The target was an archaeal DUF5611 domain-containing protein.

Target sequence: MVRDYPVKKGIKMDNDYIKSILQEFAGGIKEEGGHIISNFPGLKRIELWTDGKKLFAITETDTSYEKPQETIKNYNALIEKLTGYTAKERKKLLSK

Starting minibinder sequence: SKRYVILLLNFLREEFKGDSEKRRYAERLLRDVDSVDPFDIYSALQQSFGDKVRKFEREMAALQ

The predicted pose of the binder on its target:
């Protein structure tokens, strides 16, 4: 399932930016067909891309992972850093 | 709310009775439910198990 995230004004969202941020959280970063793929603790797959306005993500959860709470916290931190919005701010945007 | 997420996690445990790995995943989240914002848990479950979460939402709405 593809998720989309709003991106805060002033952030130039492109694949180079995504890679630069993602490397703080994950390794094995590669680009395939304009989508960025990496290893991420607690995810079997993470795939990120943008159309220049929004951030898009596909993830596959590793249900054998010992600390799913850590995965959730780290993923939200990644999305916050990429988009400039916290989870609470995204919640507000969606509830309007 | 935390109550809504706990209900969802228990629903998922029943839905995963035939899949011990997924059932245990739901149990791990339930055991540490206070350590993470309920919205973040809900969003992660939507992403991981979207069809099951939609089923839960339909069933909860039918109880109104």
């Amino acid at each position: 399932m593809v998720r989309d995230y709003p991106v805060k004004k002033g952030i130039k969202m492109d694949n180079d930016y995504i890679k630069s941020i993602l490397q703080e959280f994950a390794g094995g970063i590669k680009e395939e067909g304009g989508h960025i793929i990496s290893n991420f603790p607690g995810l079997k797959r993470i795939e990120l891309w943008t159309d220049g306005k929004k951030l898009f993500a596909i993830t596959e959860t590793d249900t054998s992972y010992e600390k799913p709470q850590e995965t959730i916290k780290n993923y939200n931190a990644l999305i916050e850093k990429l988009t400039g919005y916290t989870a609470k701010e995204r919640k507000k945007l969606l509830s309007k | 709310s935390k109550r809504y997420v706990i209900l969802l996690l228990n629903f998922l445990r029943e839905e995963f009775k035939g899949d011990s790995e997924k059932r245990r995943y739901a149990e791990r989240l339930l055991r540490d439910v206070d350590s993470v914002d309920p919205f973040d848990i809900y969003s992660a479950l939507q992403q991981s198990f979207g069809d099951k979460v939609r089923k839960f939402e339909r069933e909860m709405a039918a109880l109104q």

All structures and outcomes were computed rather than measured, with each effect judged by comparing predicted interfaces.

The first mutant combined Q46I and S48L in helix 3 of the binder. In the starting design, which served as the parent, Q46 grazed target M1 and S48 formed a hydrogen bond with target T61. The modelled interaction got weaker, and the parent was retained. The mutant could not be placed reliably on the target, so its contacts were unknown. Leucine may have been too bulky beside T61, but the two replacements were not separated.

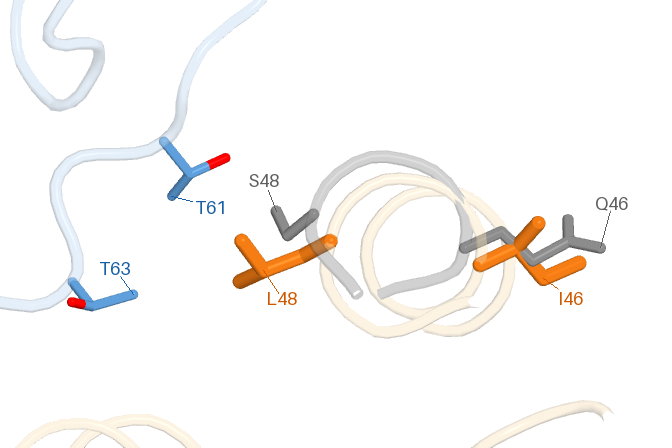
S48L and Q46I with target T61 and T63, showing old side chains in gray, new ones in orange and target residues in blue. Each close-up shows one of several predicted models, with close polar atoms joined by dashes; the text follows the consensus of the predictions, so the two can differ.

D40T changed a helix 3 aspartate that lay against target N76 and hydrogen-bonded to it. Predicted affinity was lower, and the replacement was dropped. Again no dependable pose emerged. Threonine may have failed to reproduce a bond that this parent relied on, or its β-branched side chain may have suited the helix poorly.

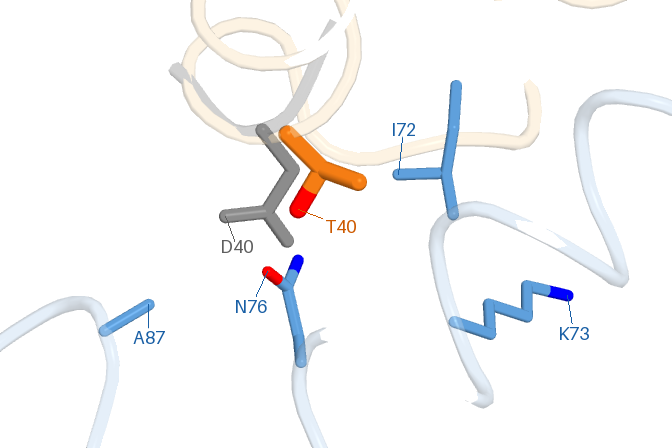
D40T, overlaid on the parent's pose, with target I72, K73, N76 and A87.

V36L, in the loop before helix 3, was paired with A44F, within that helix. V36 had rested against target Q69, and A44 against target I72. This mutant was predicted to bind far better and became the parent. L36 reached target K73 as well as Q69, while the F44 ring settled among target L43, T61, T71, I72 and Y75. Binder S43 gained hydrogen bonds to target R3 and R90, and the bond from binder D40 to target N76 now used the backbone. The ring probably filled a largely hydrophobic hollow that alanine had left vacant, although this mutant alone could not apportion the credit.

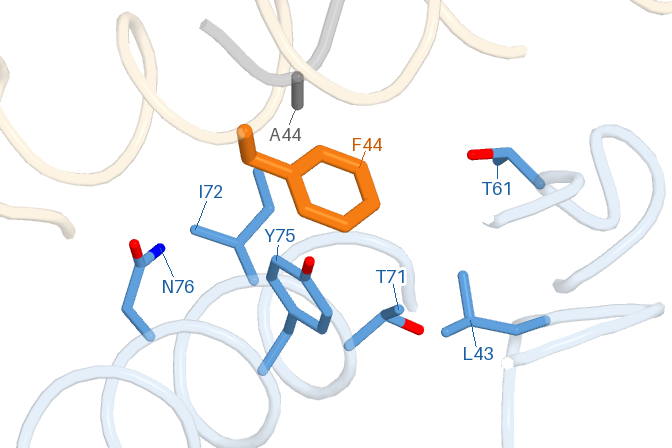
A44F among target L43, T61, T71, I72, Y75 and N76.

The next mutant carried E21L in helix 2 and F39W in helix 3. E21 had hydrogen-bonded to target T63 and touched S64, and F39 had lain against target A87, K88 and K91. Predicted affinity was far lower, so the parent stood. L21 kept only the S64 contact, while W39 bonded to the backbone of A87 and stayed against K91 but lost K88. The missing bond to T63, the larger ring or both could have been responsible.

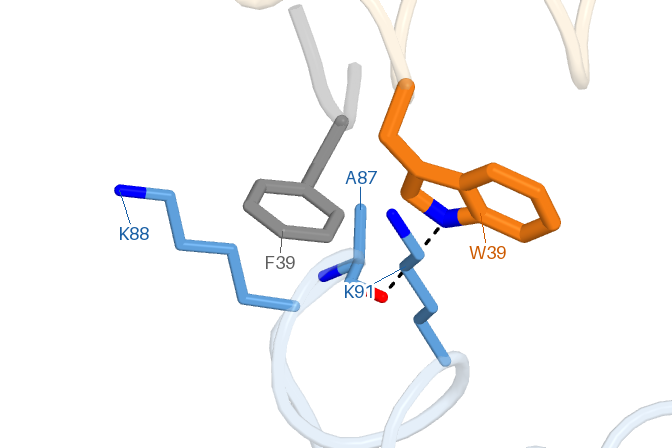
F39W beside target A87, K88 and K91.

S48A removed the binder hydroxyl that bonded to target T61. The replacement was predicted to be harmless, but it offered no gain and was not kept. Alanine made only marginal contact with T61. The hydrogen bond therefore seemed dispensable in this parent, at least when the side chain remained small.

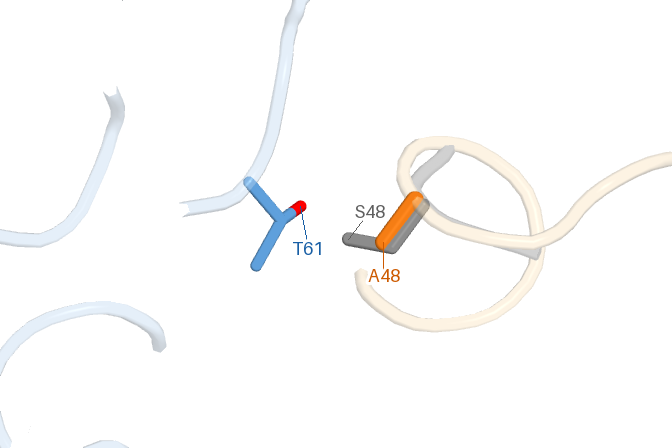
S48A next to target T61.

L29F and F44I were then introduced together. L29, in helix 2, had touched target P68 and I72, while F44 occupied the hollow lined by target L43, T61, T71, I72 and Y75. The modelled interaction got much weaker, and both replacements were discarded. With no trustworthy pose, the new contacts could not be read. Both positions remained hydrophobic, which suggested a problem of size or shape at one or both.

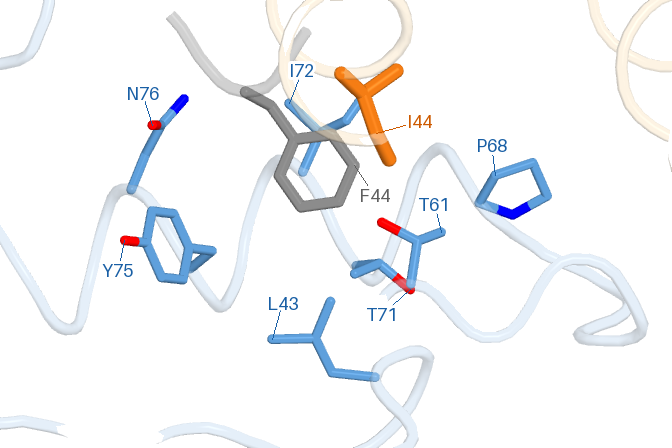
F44I with target L43, T61, I72, Y75 and nearby residues.

D40Q put a longer, neutral side chain where the aspartate touched target N76 and bonded to it through the backbone. Predicted affinity was about the same, and the parent kept D40. Glutamine lay against target N76 and A87 without that hydrogen bond, so neither the bond nor the negative charge appeared essential here.

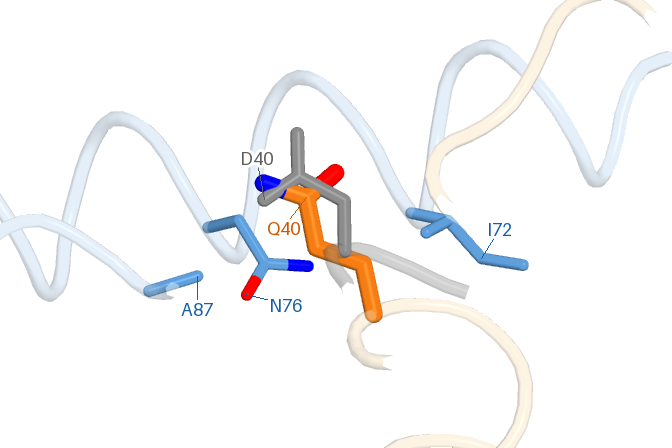
D40Q near target I72, N76 and A87.

Another mutant joined D40A to I41E, shortening the side chain against target N76 and charging a neighbour that only brushed target I72. It was predicted to bind about as well as the parent and was set aside. A40 still touched N76, and E41 remained at the fringe of I72. The tolerance of alanine and glutamine at position 40 suggested that threonine's earlier cost arose from its branching or from the different parent, which lacked L36 and F44.

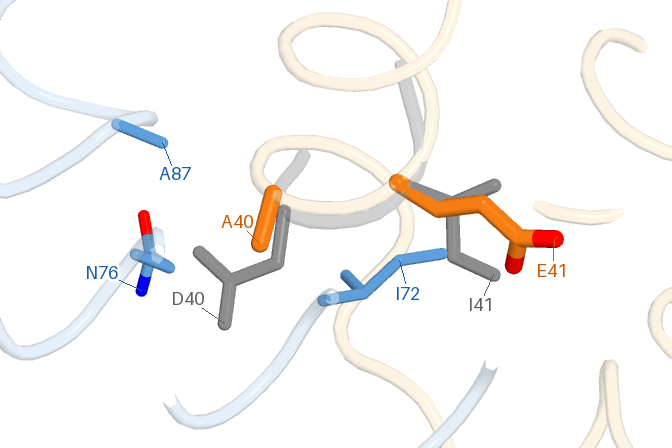
D40A and I41E with target I72, N76 and A87.

S43Y and Q47Y placed aromatic rings at two polar positions of helix 3. S43 had hydrogen-bonded to target R3 and R90, while Q47 had bonded to target Y5, T59 and Y75 and leaned against R3. The pair was predicted to be very harmful and was rejected. Y43 merely skimmed target L94, Y47 lay against target M1 and R3, and the hydrogen bonds at both positions were gone. Binder F44 also lost contact with Y75. The rings probably could not fit a network formed by smaller polar groups, though the share of each was unknown.

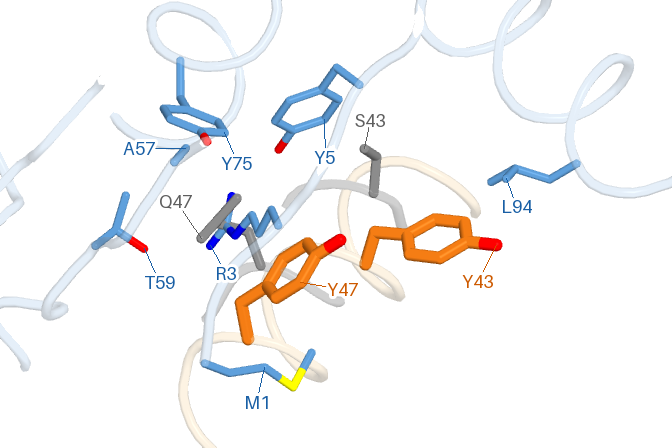
S43Y and Q47Y with target M1, R3, Y5, T59, Y75 and L94.

F44L altered only the binder residue seated among target L43, T61, T71, I72 and Y75. The mutant was predicted to bind far worse, and F44 stayed. Of those partners, leucine retained only I72. This single replacement isolated the importance of position 44: hydrophobicity alone seemed insufficient, and the reach and flat face of the ring were probably needed to span the hollow.

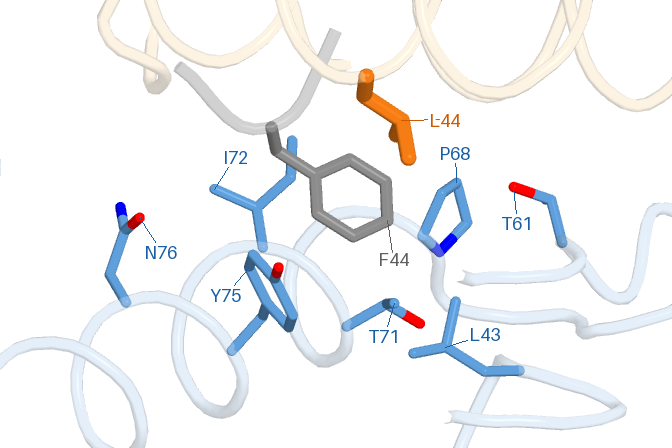
F44L amid target L43, T61, T71, I72 and Y75.

Y4I in helix 1 was combined with D32K in helix 2. Y4 had no consistent contact with the target, and D32 touched target Q69. Predicted affinity was higher, and this mutant became the parent. I4 likewise had no steady partner, K32 still touched Q69, and binder L36 shifted from target K73 to I72. These contacts did not explain the gain. Altered charge or a change in the binder's own fold might have contributed, but neither replacement could be credited alone.

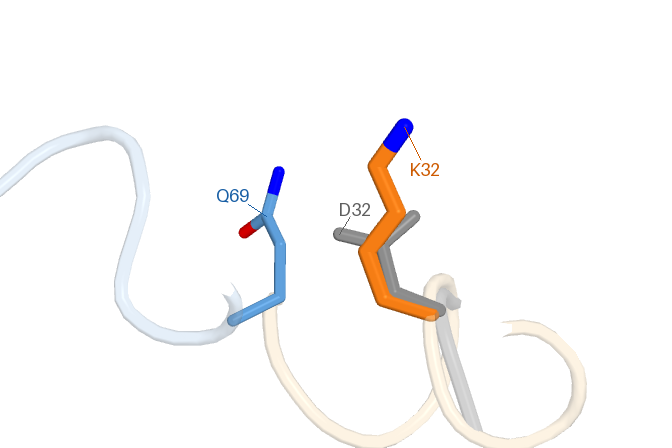
D32K beside target Q69.

Q46E gave a negative charge to a binder residue that hydrogen-bonded to target R3. The modelled interaction was essentially unchanged, and glutamine was retained. E46 formed a salt bridge with R3, while binder L36 lost its contact with target I72. The cost of drawing charged groups away from water may have offset the added attraction.

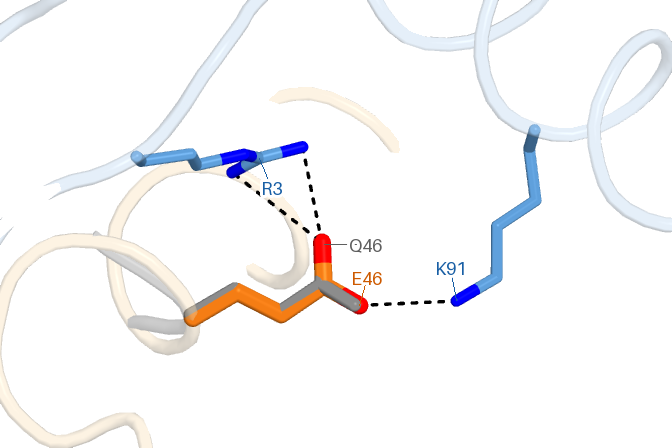
Q46E with target R3 and K91.

F39Y added a hydroxyl to the binder ring lying against target A87, K88 and K91. This replacement was predicted to be neutral and was not carried forward. Tyrosine kept the same partners. Either ring could presumably cover the alanine and the nonpolar stems of the lysines, leaving the hydroxyl little to do.

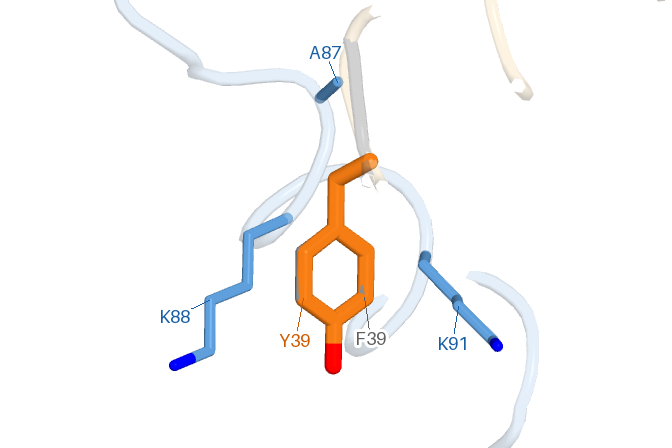
F39Y alongside target A87, K88 and K91.

L29I moved the branch point of the helix 2 side chain that touched target P68 and I72. The modelled interaction got stronger, and the mutant became the parent. I29 met the same residues, while binder Q46 gained contact with target R3 and binder L36 lost it with I72. The contacts gave no clear explanation, although isoleucine may have fitted this nonpolar surface more closely.

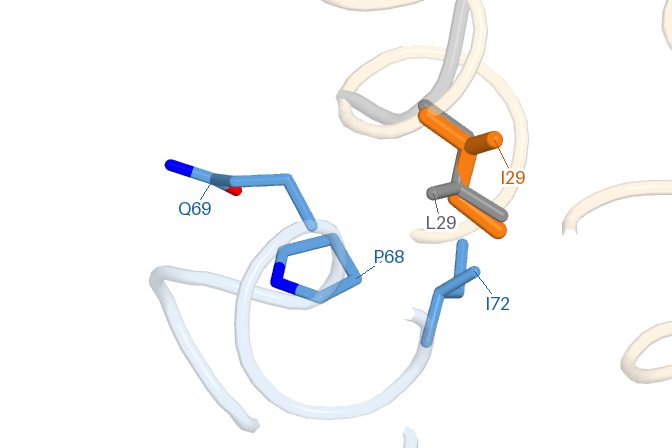
L29I near target P68, Q69 and I72.

D51F exchanged an aspartate in helix 4 of the binder for an aromatic residue. D51 had made only glancing contact with target M1. The mutant was predicted to bind about as well as the parent, which kept its aspartate. The new ring rested against M1, but a contact at the very end of the target chain may have been too mobile or exposed to add much.

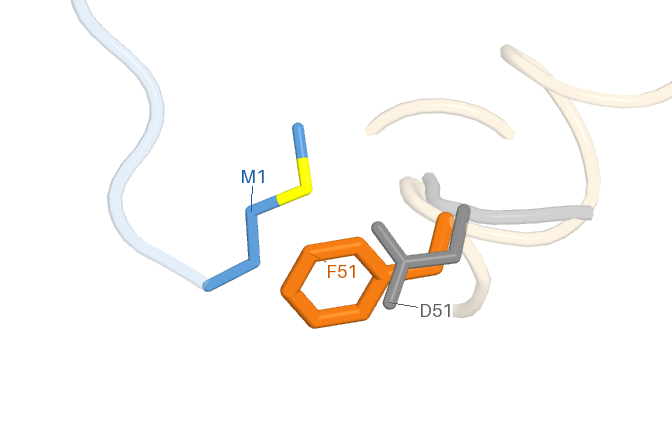
D51F beside target M1.

L36V restored the original loop residue, and G50P accompanied it at the start of helix 4. L36 had touched target Q69, whereas G50 scarcely reached target M1. Predicted affinity hardly moved, so the parent was unchanged. V36 contacted target Q69, I72 and K73, and P50 rested against M1. Unless the two effects cancelled, leucine at position 36 mattered little, which pointed to A44F as the main source of the earlier paired gain.

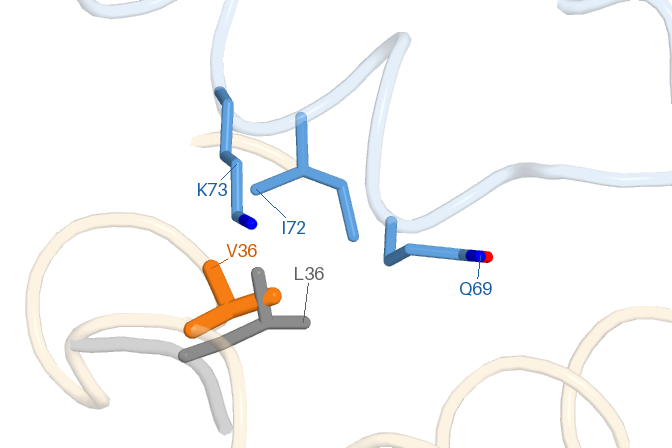
L36V with target Q69, I72 and K73.

I29F enlarged the helix 2 side chain that lay against target P68 and I72. The modelled interaction got far weaker, and I29 remained. Phenylalanine touched the same residues, so the contacts alone did not account for the loss. The ring was probably too bulky for a space that accommodated leucine or isoleucine, and it may also have contributed to the loss when L29F accompanied F44I.

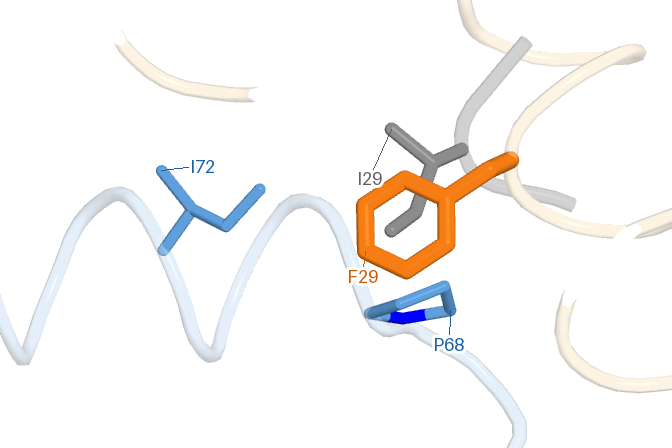
I29F against target P68 and I72.

F39I and F44N replaced two rings in helix 3. F39 had covered target A87, K88 and K91, and in this parent F44 sat among target L43, T71, I72 and Y75. Predicted affinity was far lower, and neither replacement was kept. I39 preserved the partners of F39, but N44 touched only I72. Binder S43 also lost its bond to target R90 and its backbone bond to target R3, and binder D40 lost its backbone bond to target N76. A small polar residue in the hollow was the likelier cause, in keeping with F44L, although a cost from F39I could not be excluded.

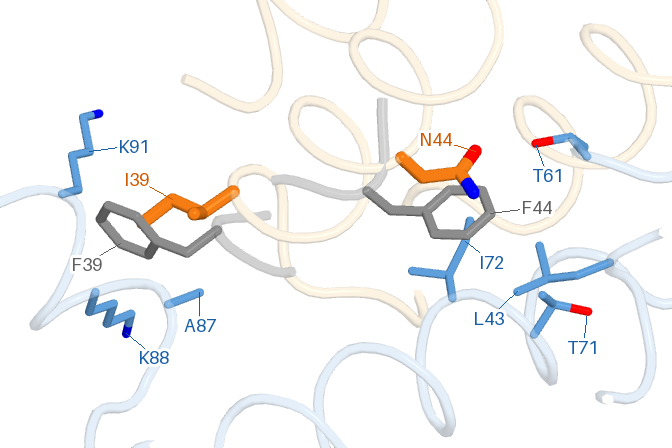
F44N and F39I with target L43, T71, I72, A87, K88 and K91.

The best design overall was the parent established by L29I, which carried Y4I, L29I, D32K, V36L and A44F. It was predicted to bind far better than the starting design, and its interface was modelled with confidence.

Final minibinder sequence: SKRIVILLLNFLREEFKGDSEKRRYAERILRKVDSLDPFDIYSFLQQSFGDKVRKFEREMAALQ

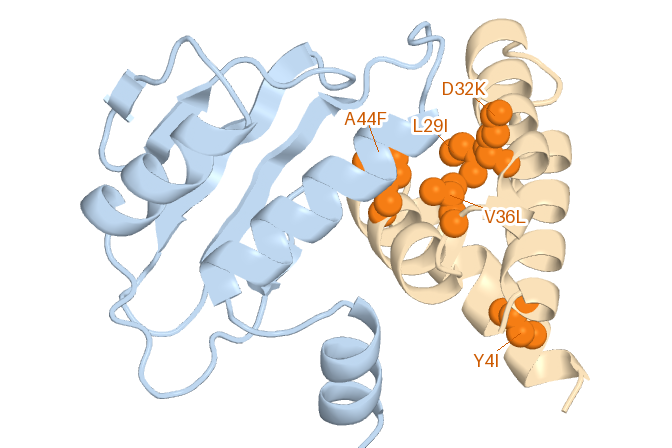
The final complex, with the target in pale blue, the binder in pale orange and the side chains that differ from the start as orange spheres.

The predictions favored an interface carried by binder helices 2 and 3 and anchored by phenylalanine at position 44, in the hollow formed by target L43, T71, I72 and Y75. Leucine was a very poor substitute, and the double mutants with isoleucine or asparagine there also fared much worse. At position 29, against target P68 and I72, they favored a branched aliphatic side chain, with isoleucine ahead of leucine and phenylalanine far behind. At position 39, phenylalanine and tyrosine served about equally well against target A87, K88 and K91.

Around these nonpolar contacts, the predictions favored keeping the binder's hydrogen-bonding residues: S43 with target R3 and R90, Q47 with target Y5, T59 and Y75, and E21 with target T63. That evidence came from paired replacements, so the combinations to avoid were S43Y with Q47Y and E21L with F39W. In the starting design, D40T and the pair Q46I and S48L were also disfavored. I4 and K32 were favored together, for reasons the contacts did not reveal. Once F44 was present, binder positions 36, 40, 41 and 48 tolerated the replacements tried, while a salt bridge to target R3 or extra contact with target M1 brought no predicted gain.